Review of a minibinder against a cupredoxin family protein

The target is a cupredoxin family copper-binding protein from Alphaproteobacteria.

Target sequence: MPASLPPQRHRAGRRAAPLLALLFILAGGPEARSADPVVVHIDNFTFGPDTITVAPGTAVTWINGDDIPHTVVAKDRLFRSKALDTEDRYTFVFTQPGKYPYFCSLHPHMTGTVVVTGPAG

Starting binder: SNNADVEFSYEYLRTYKPFKKKVKAALAAGDPEGAELQKELDKFDDVMSSGKATKDEMKAALEKMKKLLQ

Backbone model:
Amino acid sequence: MPASLPPQRHRAGRRAAPLLALLFILAGGPEARSADPVVVHIDNFTFGPDTITVAPGTAVTWINGDDIPHTVVAKDRLFRSKALDTEDRYTFVFTQPGKYPYFCSLHPHMTGTVVVTGPAG
Amino acid sequence: SNNADVEFSYEYLRTYKPFKKKVKAALAAGDPEGAELQKELDKFDDVMSSGKATKDEMKAALEKMKKLLQ
Repeated sequence: MPASLPPQRHRAGRRAAPLLALLFILAGGPEARSADPVVVHIDNFTFGPDTITVAPGTAVTWINGDDIPHTVVAKDRLFRSKALDTEDRYTFVFTQPGKYPYFCSLHPHMTGTVVVTGPAG
Repeated sequence: SNNADVEFSYEYLRTYKPFKKKVKAALAAGDPEGAELQKELDKFDDVMSSGKATKDEMKAALEKMKKLLQ
């Protein structure tokens, strides 16, 4: 029956060494990330905020709150989402300084800009 | 115009959501057509998110999806 498996004596000994594991510090502290996540809401055919400024390494998440599908498409095509249904999300991490105008390809007058400032990593 | 954009958006909504449901149902049922429907969904998404498609190209993609939905 236990040809090759179970009676592994146990994760224990080895795992139990883990008195230290019980000491893992959950002090996430403010250093958990290099930058806080930023959210852009899509509501009433508008990106809100329509312009944001972030540091390199920032994850930006778009969340569609409209009943109509929308997209997030960079003018330079660096990033592009699929159609986002209601409550769908799209995330992109910006690493290079610059200005990144974008729009909804389904509603091209819906526009926004991400400005990334600071030295590239 | 604004009216045309609004009408396109609602036609999109009435077509896209049901089509996604059809694809998911076909895949879940093991229907051989499911993979082909998924490919068509991917093509549609690419057109709509390309940033380079004209309104006529987007309308044509929507019409194709409507035919696949029936």

All structures here are computer models, and every binding effect is predicted from them rather than measured.

A quick pass on K20→H suggests it hurts predicted binding. In the binder's first helix, K20 forms a salt bridge with target D85, while the variant has no reliable placement on the target. Histidine is shorter and mostly uncharged, so it probably cannot sustain that pairing. K20 stays.

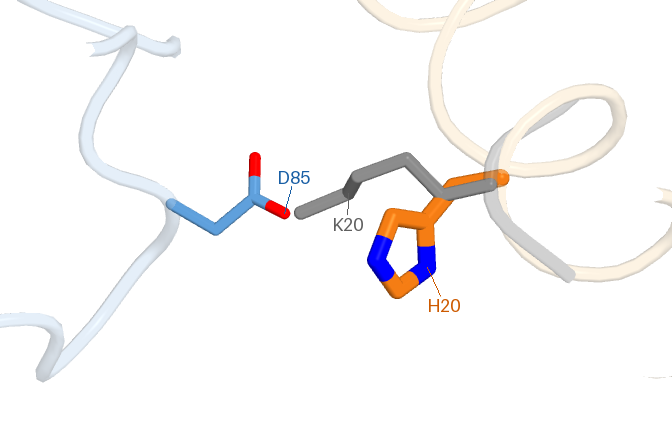
K20→H near target D85, overlaid on the earlier pose, with the old side chain gray, the new one orange and target residues blue. In every panel, a dashed line is a polar contact in that particular model; the description keeps to bonds found in a majority of the models.

When it comes to M48→F with S49→I, predicted binding gets worse. In the second helix, M48 rests against target L106 and makes a backbone hydrogen bond to target S105, while S49 hydrogen-bonds to target R80. Isoleucine lacks serine's hydroxyl, and phenylalanine is stiffer than methionine. Either could explain the uncertain pose, and neither is kept.

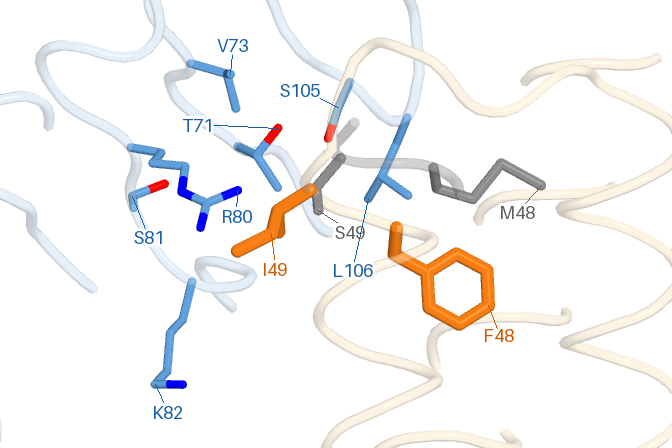
M48→F and S49→I near target R80, S105 and L106.

With M48→W and S49→V, the binder is expected to hold the target more loosely. No dependable pose emerges. Valine cannot hydrogen-bond to target R80 through its side chain, and tryptophan may be too bulky beside target L106. The pair is dropped.

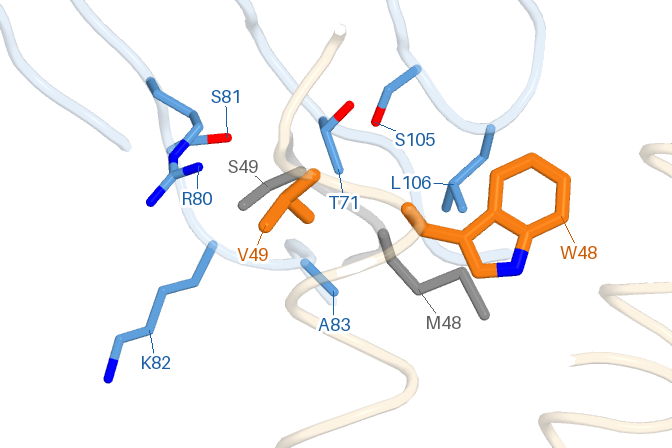
M48→W and S49→V near target R80, S105 and L106.

The next step, M48→F with S49→F, seems to hurt binding in the model. Rigid rings replace a flexible chain and a small polar one, and the placement becomes uncertain. Extra hydrophobic bulk appears no substitute for the original contacts with target L106 and R80, so both residues stay.

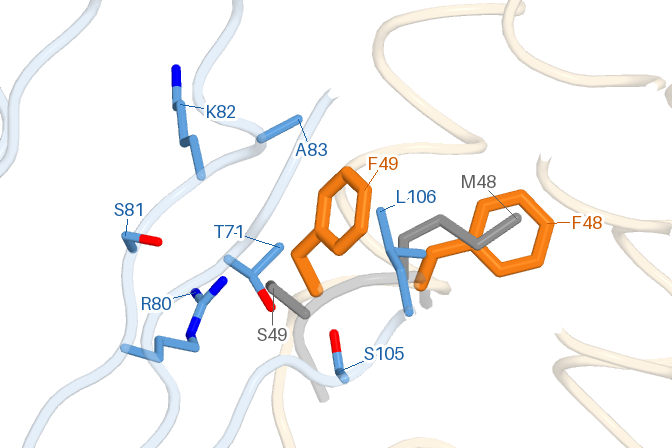
M48→F and S49→F near target R80, A83 and L106.

As for M48→R with S50→N, computed binding gets worse. Arginine brings charge to a position facing the nonpolar target L106, and asparagine enlarges a residue whose backbone hydrogen-bonds to target R77. With no trustworthy pose, the cause is unresolved. The starting binder remains the working design.

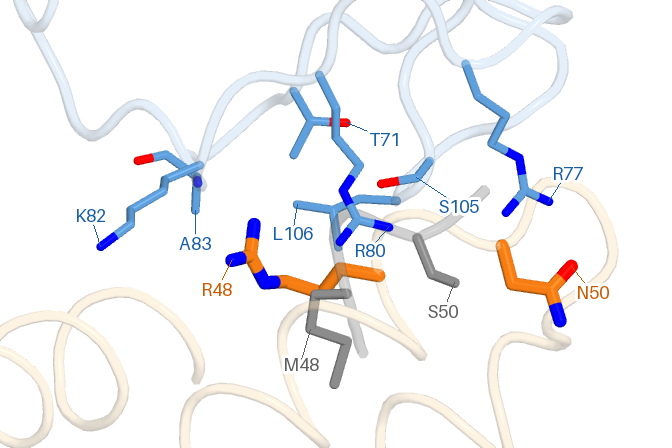
M48→R and S50→N near target R77, R80 and L106.

With S9→R and L13→A, the predicted hold on the target is looser. S9, in the loop before the first helix, touches target I68 and hydrogen-bonds to target H107, while L13 leans on target P69. Arginine may crowd the first site and alanine may underfill the second. The pose is unsettled, and both changes are discarded.

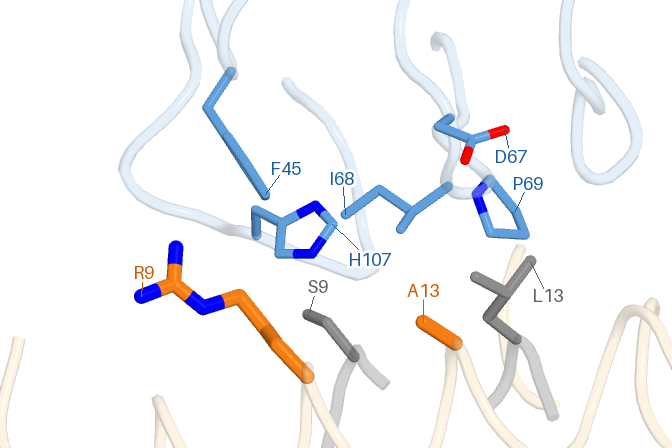
S9→R and L13→A near target I68, P69 and H107.

A pass on R14→Y with Y16→W points to a large gain in predicted binding. In the first helix, Y16 reaches only target A83, whereas W16 spans target P69, A83 and D85, plausibly because its double ring covers more surface. Binder K17 also gains a salt bridge to D85. Position 14 has no steady contact before or after, though this step cannot separate the changes. Both enter the working design.

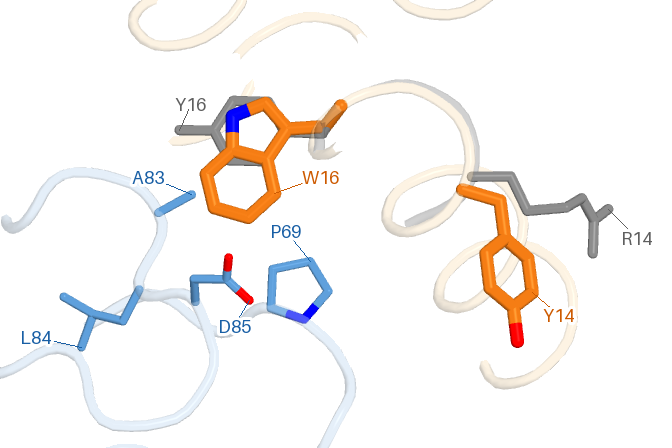
R14→Y and Y16→W, with target P69, A83, L84 and D85.

When it comes to S49→F with S50→T, modelled binding gets much worse. S49 hydrogen-bonds to target R80, and S50 now only grazes target V73, R77 and R80. The variant finds no convincing pose. Losing the hydroxyl at 49 is again a plausible cause, although threonine may contribute. Both serines stay.

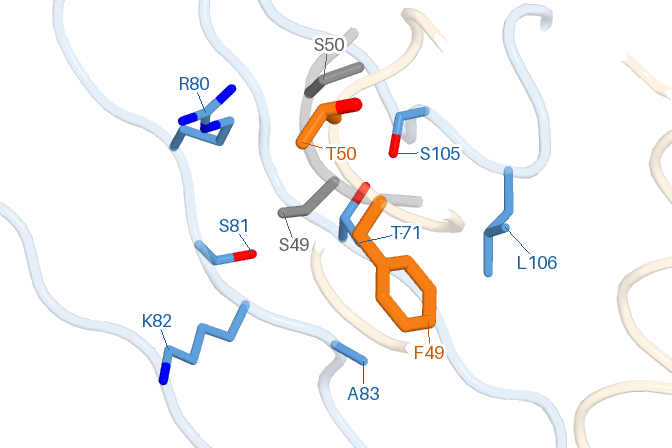
S49→F and S50→T near target R80, S81 and K82.

With S9→M, the binder is predicted to bind more loosely. Methionine touches target I68, P69, L106 and H107, but gives up serine's hydrogen bond to H107. The wider nonpolar contact apparently does not repay that loss, and S9 is retained.

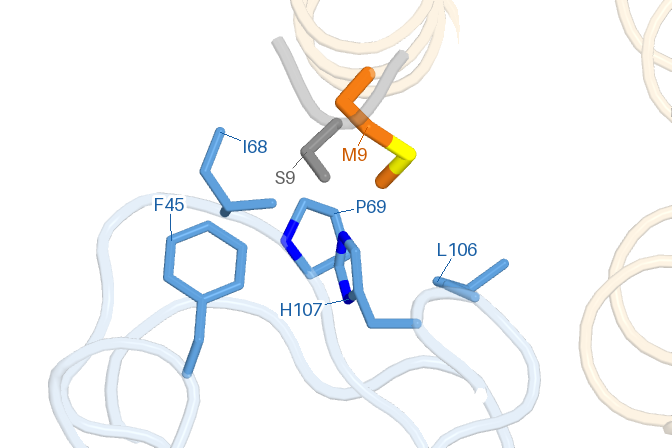
S9→M near target I68, P69, L106 and H107.

The change K20→E seems to hurt predicted binding badly. The salt bridge to target D85 disappears, E20 finds no steady partner, and binder K17 no longer lies against D85. Glutamate likely repels the aspartate. Together with the histidine result, this argues for a positive charge here, so lysine stays.

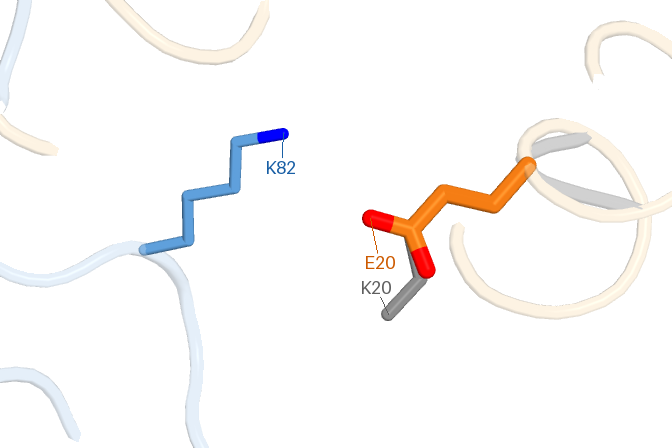
K20→E with target K82, the old binder overlaid on the new pose.

As for L13→Y, computed binding gets worse. Leucine contacts both I68 and P69 of the target in the working design, while tyrosine keeps only P69. A compact, branched chain seems to fit this nonpolar loop better than a long, flat ring. L13 stays.

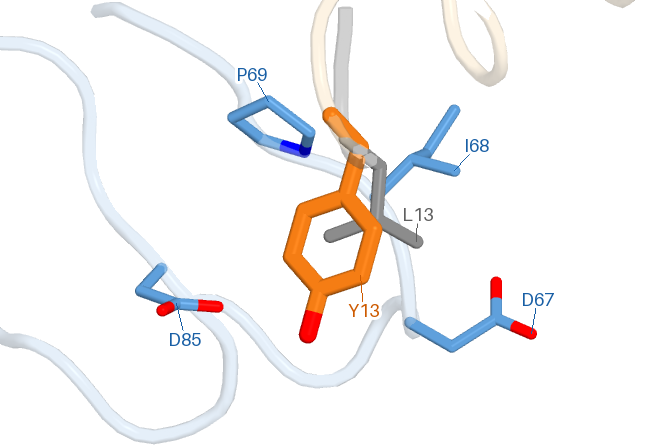
L13→Y near target D67, I68 and P69.

With V47→F, the binder is expected to hold the target more tightly. Neither residue at this second-helix position contacts the target steadily, so direct contacts do not explain the gain. Elsewhere, binder S1, D5 and Y10 newly touch target F45, H107 and D67, respectively, which may reflect a subtle reseating. F47 joins the working design.

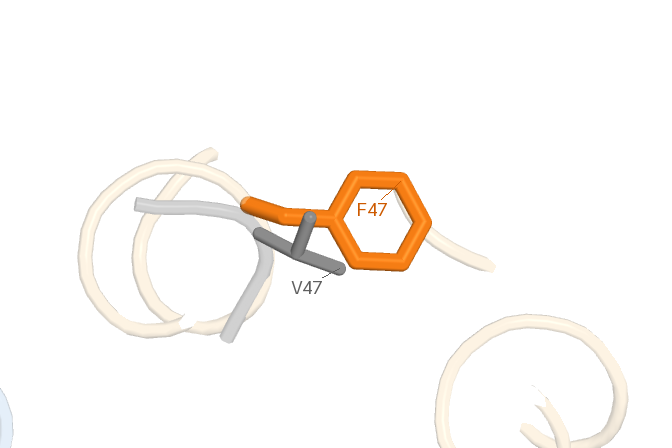
V47→F, with no target residue close enough to be drawn.

A pass on W16→Y indicates a large loss of predicted binding. Contact shrinks from target P69, A83 and D85 to A83 alone. Binder K17 loses its salt bridge to D85, and binder D5 leaves target H107. Because Y14 remains in place, this reversal isolates the value of tryptophan, which is kept.

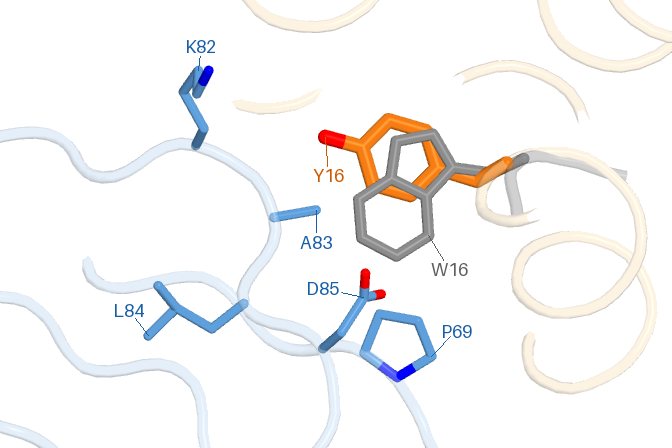
W16→Y near target P69, A83 and D85.

When it comes to D5→N, Y10→D and K17→I together, predicted binding gets better. The pose shifts, and position 5 moves from target H107 to P108. Y10 had hydrogen-bonded to target D67 and touched I68, whereas D10 only brushes I68. Position 17 trades its salt bridge with target D85 for nonpolar contact with P69.

Binder E7 now meets target H107 and P108, and binder F8 makes a backbone-to-backbone hydrogen bond with target L106. Binder S1 and V6 leave target F45, and S9 leaves target I68. The new seating may outweigh the lost contacts, but no single change can take the credit. All three are carried forward.

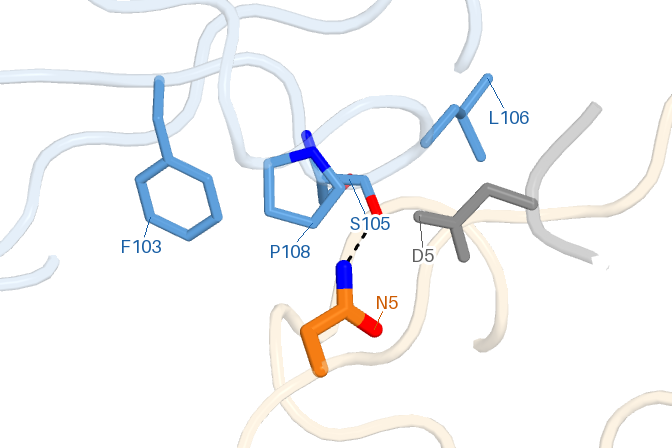
D5→N near target F103, S105, L106 and P108, the old binder overlaid on the new pose.

With I17→Y, K20→N and M48→F, the modelled hold is far looser. In the working design, I17 sits against target P69, K20 now pairs with target D88, and M48 covers target A83 and L106. The variant removes that charge and puts rings at both nonpolar sites. It cannot be placed reliably, so blame is hard to assign, and it is set aside.

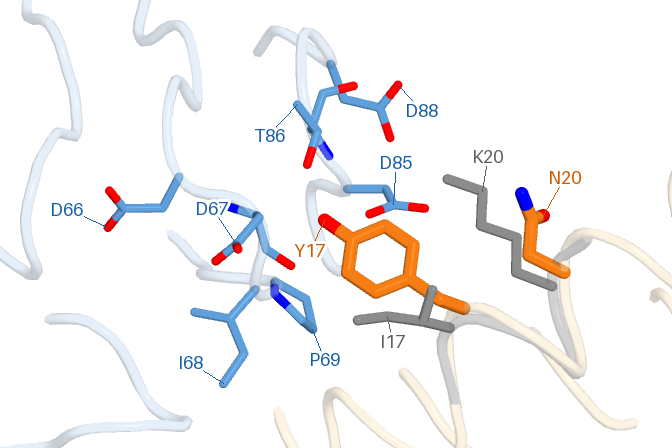
I17→Y and K20→N near target P69, D85 and D88, overlaid on the earlier pose.

The change W16→F seems to hurt predicted binding severely. Tryptophan stretches across target P69, A83 and D85, and phenylalanine yields no dependable pose. As with tyrosine, a single ring appears too small for this surface. W16 stays.

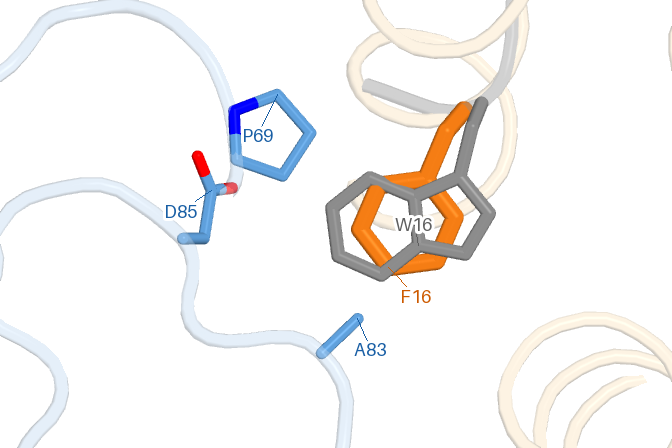
W16→F near target P69, A83 and D85, overlaid on the earlier pose.

As for E7→F, F8→W and S49→N, computed binding gets much worse. E7 lies against target H107 and P108, F8 touches and hydrogen-bonds to target L106, and S49 bonds to target R80. Larger side chains could disturb the loop's backbone pairing, and asparagine, though polar, may not match serine's geometry. The pose is too uncertain to tell, and none is kept.

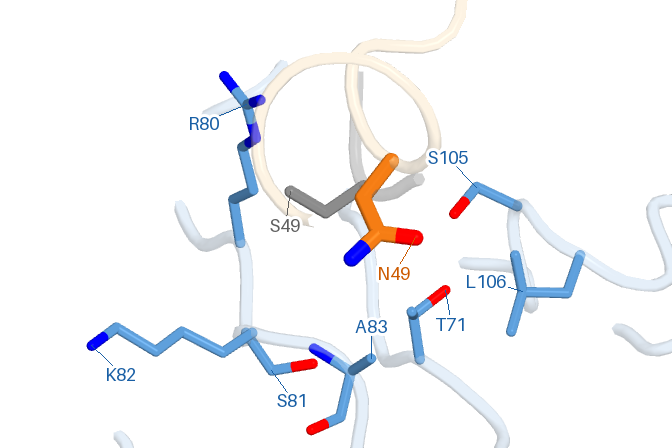
S49→N near target R80, S81 and K82, overlaid on the earlier pose.

The best design carries D5→N, Y10→D, R14→Y, Y16→W, K17→I and V47→F. It is predicted to bind far better than the starting binder, with a confidently modelled interface.

Final binder: SNNANVEFSDEYLYTWIPFKKKVKAALAAGDPEGAELQKELDKFDDFMSSGKATKDEMKAALEKMKKLLQ

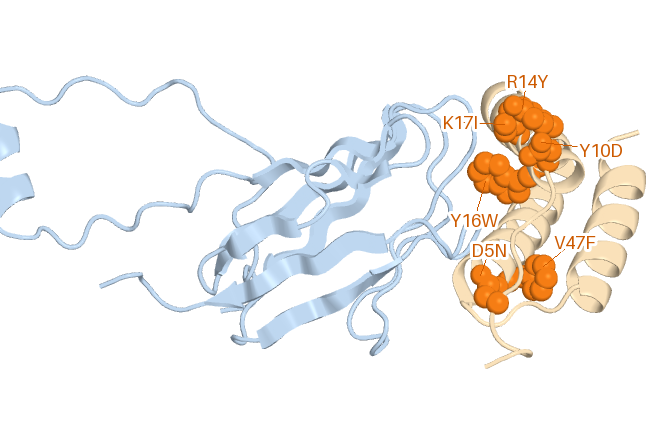
The whole final complex, with the target pale blue, the binder pale orange and side chains that differ from the start as orange spheres.

The predictions favor tryptophan at binder position 16, spanning target P69, A83 and D85. Around it, aliphatic L13 and I17 cover target P69, Y14 now touches target I68, and position 20 needs a positive charge for target D85 or D88. In the leading loop, N5 and E7 meet the target around P108, while F8 pairs with the backbone of target L106.

On the second helix, the models favor a flexible, nonpolar M48 against target A83 and L106, acidic D46 and small, polar S49 bonding to target R80, and the S50 backbone bonding to target R77. F47 appears to help indirectly. They disfavor single rings at 16, tyrosine at 13, methionine at 9 and loss of the positive charge at 20. Every variant altering 48, 49 or 50 is also predicted to bind worse, though those positions were only ever changed in combinations.